# Reading a Nanobody Interface on a DUF3152 Domain

The binder covers a patch built mostly from loops, flanked by helices and short strands. Much of this surface is small and oily, with alanine, valine, proline and isoleucine side chains. A few polar groups break it up, chiefly threonine, histidine, asparagine and glutamine, and exposed loop backbone offers further hydrogen-bonding partners. A good binder therefore has to fit closely against greasy ground and still satisfy the polar spots.

The target is a DUF3152 domain-containing protein from Actinomycetota, and the binder is a nanobody. Structures and binding effects here are all a prediction model's plausible estimates; nothing has been measured.

Target sequence: MKSSGKFDNTTLNLNAAGSSGTLRTYTVRTETSSGLDANKVAAQIAAVLNDPRSWTGKGSVRFALVAEPAKASFTITLASPVTAAKSCAITSGTCLVGTEVVLDALAWKNTAATYGSDAAGWQSYLVNHGVGTALGKKPANCAKAGKPAPVMMAQQATLGGCAANAWPYP

Starting nanobody: QVQLVESGGGLVQAGGSLRLSCAASGSISSILDMGWYRQAPGKQRDFLAVIYWNGDTLYADSVKGRFTISRDNAKNTAYLQMNSLKVEDTAVYYCAAAFDSDPDRQYWGQGTQVTVSS

This is the structural model for those sequences.
């Protein structure tokens, strides 16, 4: 995947689910060389963040997608590996740089072996883990074999005996 | 505390080779990814290579075919084999790594100087 250093921003505005919790506005952009459609990815990310299993599921936070970067409190950026590597190590497929959640676009396209054929699950993990870092959530480990892995656990290499899990509140 | 230490830098003639090492030590968990970067005076830091947890590698176009990254997980060490060195490869070379227990933080070494003379 080439590094263009140029980005397409979503043109979508999508309301937060529910009425309780701190409202966090965000926008989504994709590096032009990634072959990802910014609106298609943004719609998928919004579906993940509005899912009751996501961070919004306990009523403390809500997420609204905005098309205008100036109105966003944080940005989710899908970047090529080379562009992402300039800012951060690409370990879980995510990193946080200031108010920017960087998702590795190659990781987005290539499901980790720990998720088998579950591409949607893997992509949901990347979103929830990456956004979790923007919310100040701390790293976690597998606490008990056979249970869902914490979403803040790195899940690309091993699950420590846990089951793959994309959700803060499964 | 995690520490990354680069070694193997020095002075080499153009066309020569060097092998850099980056050893991780301290209270470390399993290494997810390790990478190499360089910074020449007055320039921004450039990405060179990364080796992922699964052994996959990625190279910047400027070094592809000349540089080879590898890792030894038992020693918590990454290597950068640099062949066919050019004067423009002169820089401070930095190692970076991410660890399983803190996957969203990138750790950096202090750097090692590589000088390629004509």
């Amino acid at each position: 995947m080439k590094s263009s250093g140029k980005f397409d921003n979503t043109t979508l505005n999508l309301n937060a689910a529910g009425s309780s919790g701190t409202l966090r506005t965000y926008t989504v952009r994709t590096e032009t060389s990634s072959g990802l459609d910014a609106n298609k990815v943004a719609a998928q990310i919004a579906a993940v963040l509005n899912d009751p299993r996501s961070w919004t599921g306990k009523g403390s936070v809500r997420f609204a997608l905005v098309a205008e970067p100036a109105k966003a409190s944080f940005t989710i950026t899908l970047a090529s590996p080379v562009t992402a590597a300039k800012s951060c190590a690409i370990t879980s497929g995510t990193c946080l740089v200031g108010t920017e959640v960087v998702l590795d676009a190659l990781a987005w396209k290539n499901t980790a072996a720990t998720y088998g054929s579950d591409a949607a699950g893997w992509q949901s993990y990347l979103v929830n883990h990456g956004v979790g870092t923007a919310l100040g959530k701390k790293p976690a480990n597998c606490a008990k074999a056979g249970k869902p892995a914490p979403v803040m656990m790195a899940q690309q290499a091993t699950l420590g005996g846990c089951a793959a899990n994309a959700w803060p509140y499964p | 505390q995690v520490q990354l230490v680069e070694s193997g830098g020095g002075l080499v003639q153009a066309g020569g080779s060097l092998r850099l090492s980056c050893a991780a030590s301290g209270s470390i968990s399993s290494i997810l990814d390790m990478g190499w970067y360089r910074q020449a005076p007055g320039k921004q830091r450039d990405f060179l290579a990364v080796i992922y947890w699964n052994g996959d590698t990625l190279y910047a176009d400027s070094v592809k075919g000349r540089f080879t990254i590898s890792r030894d997980n038992a020693k918590n060490t990454a290597y950068l084999q640099m062949n066919s060195l050019k004067v423009e490869d002169t820089a401070v070379y930095y190692c970076a790594a991410a660890f399983d227990s803190d996957p969203d933080r990138q750790y950096w070494g202090q750097g090692t100087q590589v000088t390629v003379s004509s």

Residues are numbered sequentially along each chain shown, not by an antibody scheme.

In the starting model, the binder's Leu32 lies against the target's Gln156 and Asp33 against Ile90. Trp53 packs on Gln156 and Ala157 and hydrogen-bonds to the backbone of Gln156. Leu58 rests on Pro81 and Val82, with the framework residue Phe47 nearby on Val82 and Ala85, while Tyr37 hydrogen-bonds to the backbone of Ala85. In the third loop, Pro103 touches Ala154, Asp104 hydrogen-bonds to Thr94 and His129, and Gln106 packs on Cys88 and Ala89 and hydrogen-bonds to the backbone of Ala89.

Each round changes the working design, which is the best version so far.

## Round 1: Positions 53 and 98

What happens when tryptophan 53 becomes methionine and alanine 98 becomes tryptophan?

The pair is computed to be strongly unfavorable, so the working design stays as it is. Trp53 starts with both packing and a hydrogen bond at the target's Gln156, plus packing on Ala157. Ala98 has no steady contact with the target. The model finds no placement it trusts for the variant, so the new contacts cannot be read. Methionine is oily but has neither an aromatic ring nor an N–H to offer, which may cost the second loop its anchor.

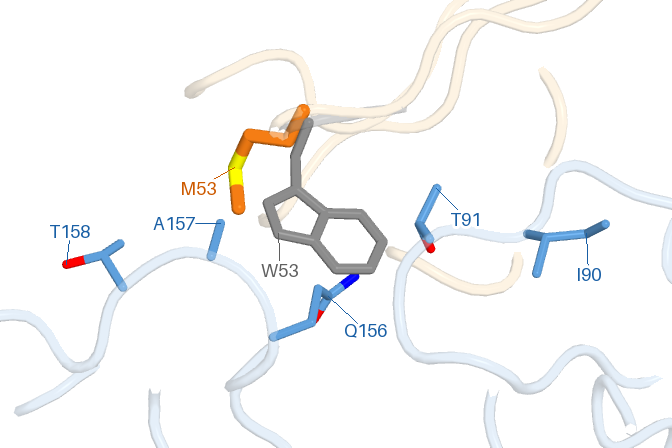
Tryptophan 53 to methionine, with the old side chain in gray, the new one in orange and the target's Ile90, Thr91, Gln156, Ala157 and Thr158 in blue; the variant is laid onto the earlier pose. Dashes in these pictures mark polar contacts in a single prediction; the text follows the consensus of the predictions, so the two can differ.

## Round 2: Positions 32, 53 and 102

How does the nanobody respond to leucine 32 to histidine, tryptophan 53 to glutamine and aspartate 102 to asparagine?

Predicted affinity decreases greatly, and the substitutions are dropped. Before the change, Leu32 and Trp53 both pack on the target's Gln156, while Asp102 only grazes Pro139. Afterwards the predicted complex is too uncertain to show where the new side chains go. Two oily side chains give way to polar ones beside Gln156 and Ala157, and the lost greasy packing is a likely part of the cost.

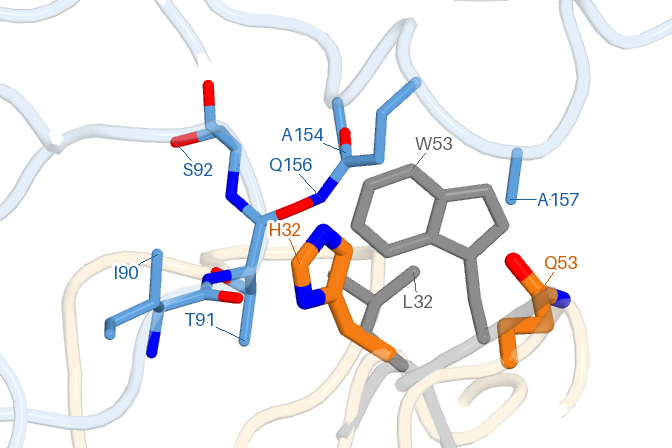
Leucine 32 to histidine and tryptophan 53 to glutamine, laid onto the earlier pose, with the target's Ile90, Thr91, Ser92, Ala154, Gln156 and Ala157.

## Round 3: Positions 32 and 104

Can the interface accommodate leucine 32 to threonine together with aspartate 104 to tyrosine?

This version is predicted to bind far more weakly, and the working design is kept. Leu32 packs on the target's Gln156. Asp104 hydrogen-bonds to Thr94 and His129 and also packs on His129 and Thr133. No reliable arrangement emerges for the replacements. Tyrosine is much larger than aspartate and lacks its negative charge, so it may suit this polar spot poorly, though the change at position 32 could share the blame.

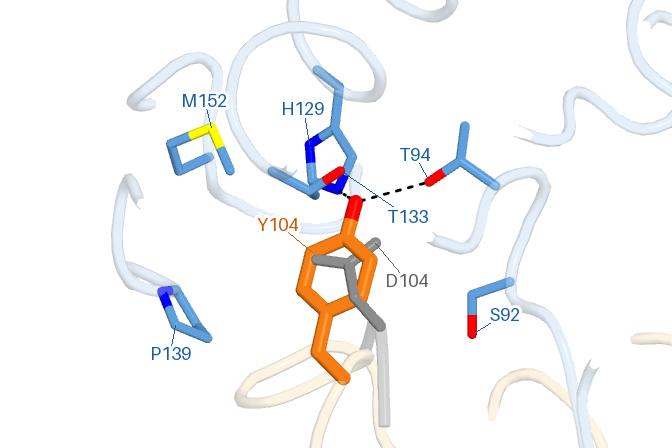
Aspartate 104 to tyrosine, with the target's Ser92, Thr94, His129, Thr133, Pro139 and Met152.

## Round 4: Positions 101 and 104

What do serine 101 to valine and aspartate 104 to glutamine do?

The modelled interaction gets much weaker, and neither substitution is carried forward. Ser101 begins with only a marginal touch on the target's Pro139, whereas Asp104 holds Thr94 and His129 through hydrogen bonds. The model gives no dependable view of the new contacts. Glutamine can still form hydrogen bonds, but it is longer and uncharged, and that difference may matter beside His129.

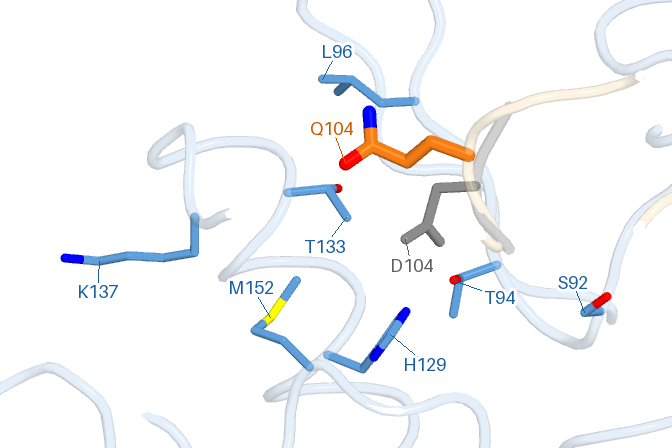
Aspartate 104 to glutamine, with the target's Ser92, Thr94, Leu96, His129, Thr133, Lys137 and Met152.

## Round 5: Positions 53, 102 and 104

Suppose tryptophan 53 becomes phenylalanine, aspartate 102 becomes asparagine and aspartate 104 becomes tyrosine. Does the interface hold?

The trio is computed to be strongly unfavorable, leaving the working design unchanged. Trp53 supplies a hydrogen bond to the backbone of the target's Gln156, and Asp104 supplies those to Thr94 and His129; Asp102 merely brushes Pro139. The variant's own pose is too doubtful to interpret. Phenylalanine keeps an aromatic ring but cannot make a side-chain hydrogen bond, a plausible loss at position 53.

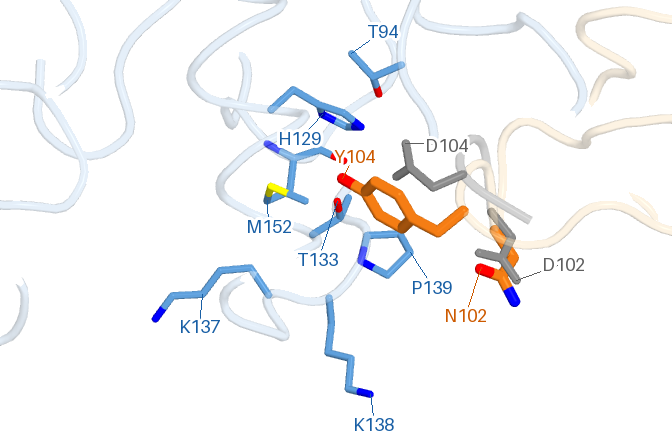
Aspartate 104 to tyrosine and aspartate 102 to asparagine, laid onto the earlier pose, with the target's Thr94, His129, Thr133, Lys137, Lys138, Pro139 and Met152.

## Round 6: Positions 32, 33 and 104

What follows from leucine 32 to phenylalanine, aspartate 33 to isoleucine and aspartate 104 to serine?

Predicted affinity falls sharply, so all three are set aside. The original side chains meet different parts of the target: Leu32 sits on Gln156, Asp33 on Ile90, and Asp104 on Thr94, His129 and Thr133. With the substitutions in place, the model no longer commits to a binding arrangement. Two negative charges disappear at once, which may weaken the polar side of the interface, but the round cannot say which change matters most.

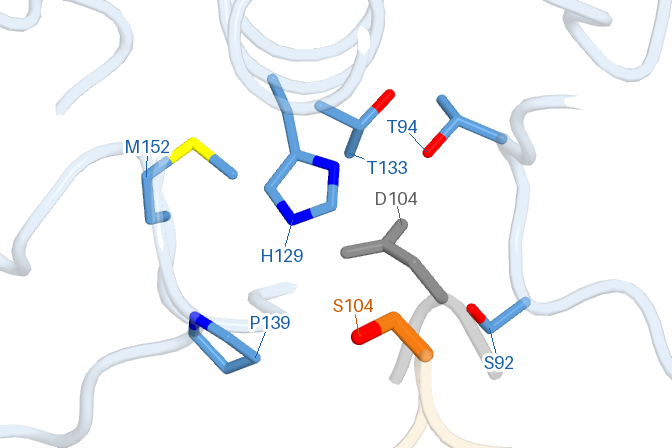
Aspartate 104 to serine, with the target's Ser92, Thr94, His129, Thr133, Pro139 and Met152.

## Round 7: Positions 53, 101 and 106

How does the interface change with tryptophan 53 to tyrosine, serine 101 to arginine and glutamine 106 to arginine?

The combination is predicted to bind more tightly and becomes the working design. Tyr53 keeps every contact Trp53 makes with the target: the hydrogen bond to the backbone of Gln156 and the packing on Gln156 and Ala157. Arg101 now packs on Asn141, where Ser101 only skims Pro139. Arg106 retains the hydrogen bond to the backbone of Ala89 and packs on Ala89 and Ile90, giving up Cys88.

Elsewhere, Phe47 gains packing on Lys86, while Leu32 loses its firm packing on Gln156 and Asp104 loses its hydrogen bond to Thr94. The longer arginines probably help by reaching more of the surface, but the three effects are not separated.

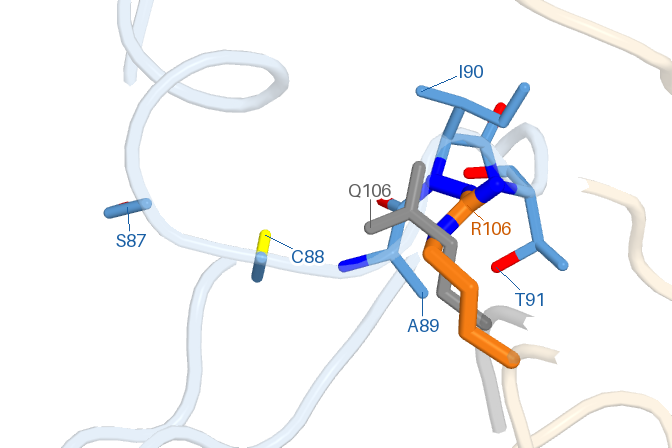
Glutamine 106 to arginine, with the target's Ser87, Cys88, Ala89, Ile90 and Thr91.

## Round 8: Positions 33 and 52

Can aspartate 33 to tyrosine and tyrosine 52 to phenylalanine be accepted together?

They are computed to be strongly unfavorable, and the working design stands. Asp33 packs on the target's Ile90 and Thr91 and hydrogen-bonds to the backbone of Thr91, while Tyr52 has only a slight contact with Pro81. The replacement contacts remain unresolved. Exchanging a compact, charged side chain for a bulky ring at position 33 may disturb a close fit, and the change at position 52 cannot be ruled out as a contributor.

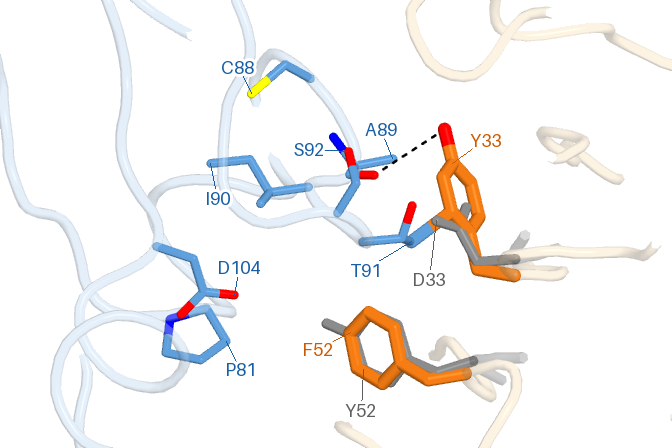
Aspartate 33 to tyrosine and tyrosine 52 to phenylalanine, with the target's Pro81, Cys88, Ala89, Ile90, Thr91, Ser92 and Asp104.

## Round 9: Positions 58 and 101

What is the effect of leucine 58 to lysine and arginine 101 to methionine?

The modelled interaction gets much weaker, and both substitutions are left behind. Leu58 packs on the target's Pro81 and Val82, and Arg101 packs on Asn141. Where their replacements would settle is unclear. Lysine brings a positive charge to an oily patch, so an unfavorable match there is a reasonable inference.

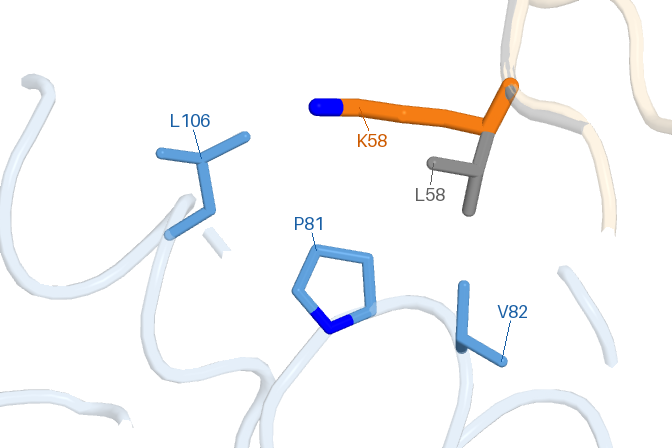
Leucine 58 to lysine, laid onto the earlier pose, with the target's Pro81, Val82 and Leu106.

## Round 10: Positions 59 and 104

Does the interface tolerate tyrosine 59 to proline and aspartate 104 to serine?

Predicted affinity decreases greatly, with no change to the working design. Tyr59 makes only a faint contact with the target's Val82. Asp104 does more, hydrogen-bonding to His129 and packing on both His129 and Thr133. The new model is not secure enough to show what survives. Serine is smaller and uncharged, so it may fill and satisfy this spot less well, although proline's stiffness could also disturb the second loop.

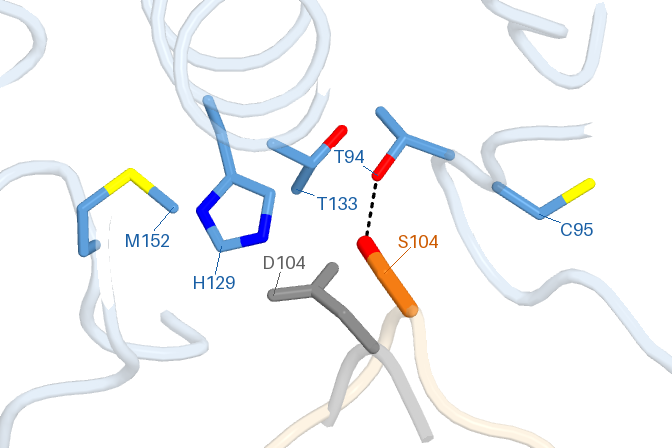
Aspartate 104 to serine, with the target's Thr94, Cys95, His129, Thr133 and Met152.

## Round 11: Positions 32, 53 and 106

What if leucine 32 becomes alanine, tyrosine 53 becomes phenylalanine and arginine 106 becomes threonine?

The variant is predicted to bind far more weakly, and it is not adopted. Leu32 now has only light contacts with the target, at Thr91, Ala154, Gln156 and Ala157. Tyr53 and Arg106 contribute more, with hydrogen bonds to the backbones of Gln156 and Ala89 respectively. No trustworthy contacts can be assigned to the new side chains. All three replacements are smaller, and reduced reach is a plausible shared weakness.

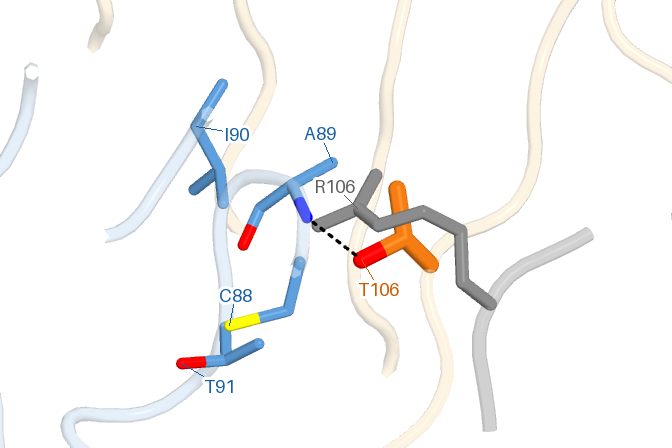
Arginine 106 to threonine, with the target's Cys88, Ala89, Ile90 and Thr91.

## Round 12: Positions 53 and 102

How do tyrosine 53 to lysine and aspartate 102 to glycine fare?

Together they are computed to be strongly unfavorable, so the working design remains in place. Tyr53 packs on the target's Gln156 and Ala157 and hydrogen-bonds to the backbone of Gln156; Asp102 has only a weak touch on Pro139. The altered complex cannot be placed with confidence. Lysine can hydrogen-bond but has no aromatic ring for packing, which may explain part of the loss.

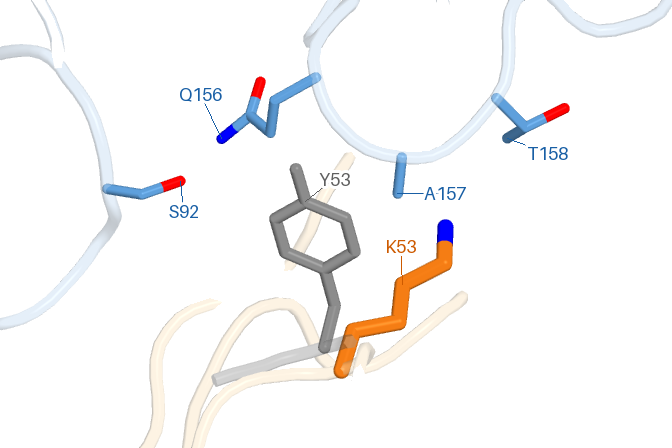
Tyrosine 53 to lysine, laid onto the earlier pose, with the target's Ser92, Gln156, Ala157 and Thr158.

## Round 13: Positions 31, 53 and 104

Where do isoleucine 31 to lysine, tyrosine 53 to histidine and aspartate 104 to glutamate leave the binder?

Predicted affinity drops sharply, and the earlier version is retained. This time the new contacts can be read, and the binder shifts on the target. His53 loses Tyr53's contacts with Gln156 and Ala157. Glu104 loses His129 and Thr133, keeping only a glancing contact with Pro139, while position 31 has no steady contact before or after. Arg101 and Pro103 also let go of Asn141 and Ala154.

There are gains: Tyr37 hydrogen-bonds to the backbone of Ile90, Asp46 forms a salt bridge with Lys86, and Arg106 hydrogen-bonds to the backbone of Cys88. They seem not to repay the losses. Glutamate keeps the negative charge but is longer, so charge alone may not be enough at position 104.

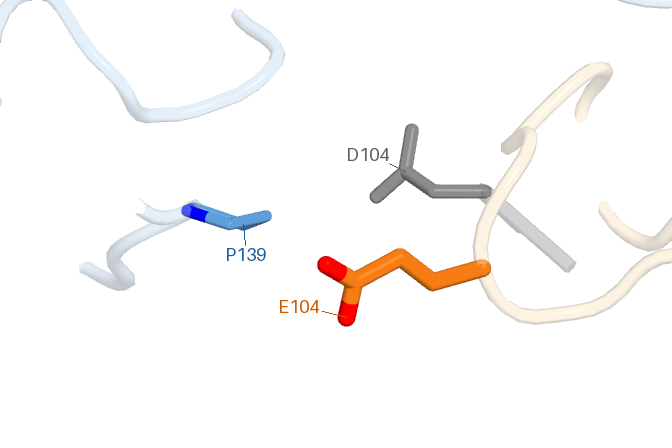
Aspartate 104 to glutamate, with the old binder laid onto the new pose and the target's Pro139 drawn.

## Round 14: Positions 34, 58 and 104

What do methionine 34 to leucine, leucine 58 to isoleucine and aspartate 104 to tyrosine change?

They are predicted to weaken binding greatly, so the working design is unaltered. Leu34 keeps the same faint contact with the target's Ile90. Ile58 holds Pro81 but loses Val82. Tyr104 preserves the hydrogen bond to His129 and the packing on His129 and Thr133, then adds Pro139 and Met152.

Arg106 also gains a hydrogen bond to the backbone of Cys88, while Phe47 loses Lys86 and Arg101 loses Asn141. These modest losses do not clearly explain so large a drop. More contacts at one position do not guarantee a better complex.

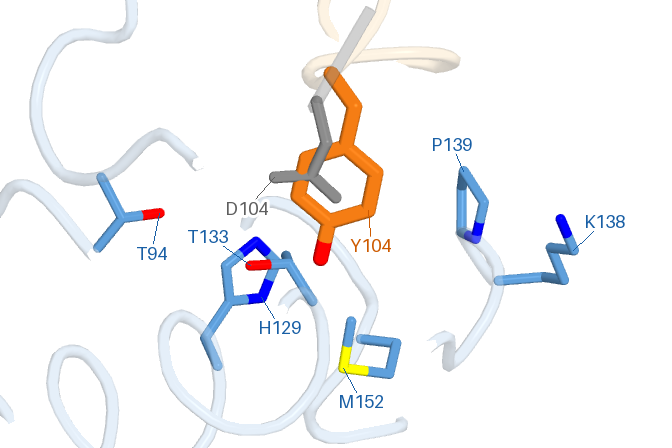
Aspartate 104 to tyrosine, with the target's Thr94, His129, Thr133, Lys138, Pro139 and Met152.

## Round 15: Positions 98 and 100

What is gained or lost with alanine 98 to valine and aspartate 100 to valine?

The modelled interaction gets stronger, and both substitutions enter the working design. Ala98 has no steady contact, but Val98 packs on the target's Ile90 and Ser92. Position 100 stays marginal: aspartate grazes Ala154 and Thr158, valine only Ala154.

Around them, Leu32 again packs on Gln156, Asp33 hydrogen-bonds to Ser92 and Tyr37 hydrogen-bonds to the backbone of Ile90, while Phe47 loses Lys86. Val98's modest extra oily bulk probably suits Ile90, though the separate contribution of position 100 is unknown.

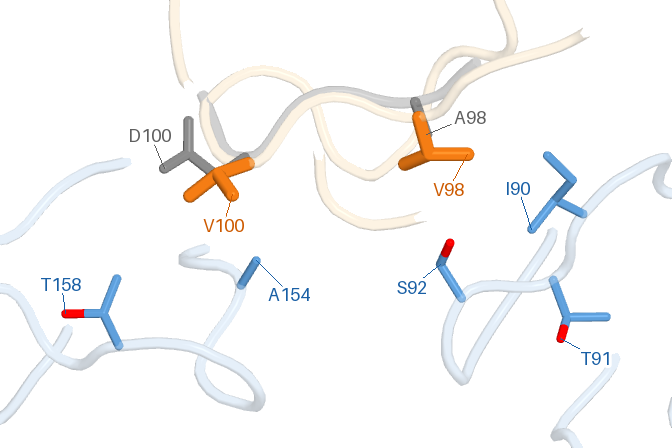
Alanine 98 to valine and aspartate 100 to valine, with the target's Ile90, Thr91, Ser92, Ala154 and Thr158.

## Round 16: Positions 104 and 106

Can aspartate 104 to glutamate and arginine 106 to aspartate work in this setting?

The pair is computed to be strongly unfavorable and is not kept. Asp104 hydrogen-bonds to the target's His129 and packs on His129 and Thr133. Arg106 packs on Ala89 and Thr91 and hydrogen-bonds to the backbones of Ile90, Thr91 and Thr94. The variant yields no dependable pose. Aspartate at 106 is shorter and reverses the charge, so it probably cannot replace arginine's broad set of contacts.

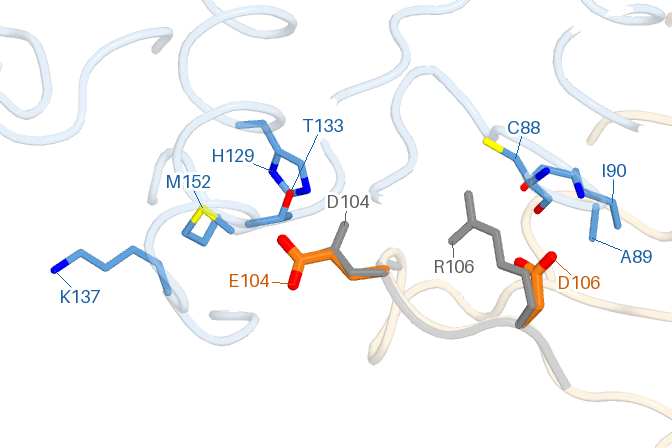
Arginine 106 to aspartate and aspartate 104 to glutamate, laid onto the earlier pose, with the target's Cys88, Ala89, Ile90, His129, Thr133, Lys137 and Met152.

## Round 17: Positions 33, 53 and 103

How does the binder cope with aspartate 33 to asparagine, tyrosine 53 to valine and proline 103 to leucine?

Predicted affinity decreases greatly, and the working design stays put. Asp33 packs on the target's Ile90 and hydrogen-bonds to Ser92, Tyr53 anchors at Gln156 and Ala157, and Pro103 packs on Pro139 and Ala154. The substituted contacts cannot be determined. Valine removes both the ring and the hydrogen-bonding group at position 53, a likely contributor among three simultaneous changes.

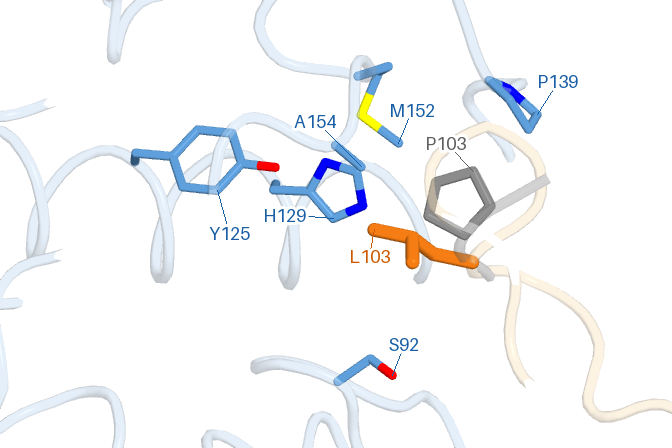
Proline 103 to leucine, laid onto the earlier pose, with the target's Ser92, Tyr125, His129, Pro139, Met152 and Ala154.

## The best design and its lessons

The best design is the one formed in round 15. It carries tyrosine 53, valine 98, valine 100, arginine 101 and arginine 106, and is predicted to bind far more tightly than the starting nanobody.

Final nanobody: QVQLVESGGGLVQAGGSLRLSCAASGSISSILDMGWYRQAPGKQRDFLAVIYYNGDTLYADSVKGRFTISRDNAKNTAYLQMNSLKVEDTAVYYCAAVFVRDPDRRYWGQGTQVTVSS

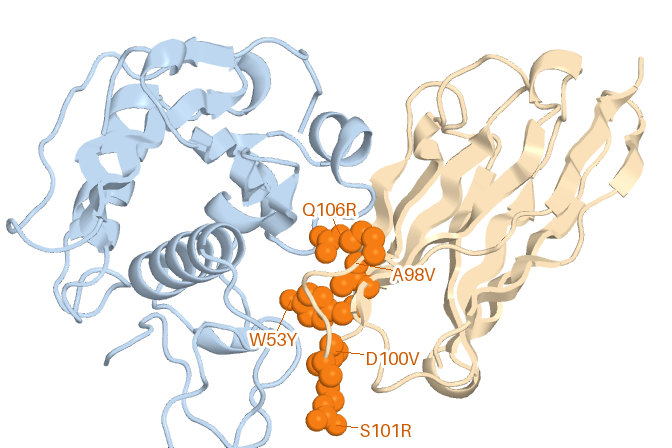
The whole final complex, with the target in pale blue, the binder in pale orange and the side chains that differ from the start as orange spheres.

What does this target want from a binder? The predictions favor an oily base with well-placed polar contacts. Leu58 suits Pro81 and Val82, and Leu32 covers Gln156. Valine at 98 adds packing on Ile90 and Ser92, whereas the much larger tryptophan appears only in a losing pair. Pro103 fits against Pro139 and Ala154.

Position 53 favors an aromatic side chain that can also hydrogen-bond. Tyrosine and tryptophan both make the full set of contacts at Gln156 and Ala157; phenylalanine, histidine and the non-aromatic replacements all occur in weaker predictions. Arginine is favored at 101, where it reaches Asn141, and at 106, where it spans the loop from Ala89 to Thr94.

Aspartate is the safest choice at 33, near Ile90 and Ser92, and at 104, beside His129 and Thr133. At 104, tyrosine, glutamine, serine and glutamate all accompany large predicted losses, so neither extra size nor charge alone is a dependable substitute.

The predictions advise against placing lysine on the oily patch at 58, trimming the arginine at 106 or removing the aromatic anchor at 53. These lessons keep some doubt, because every round changes at least two residues and no position is tested alone.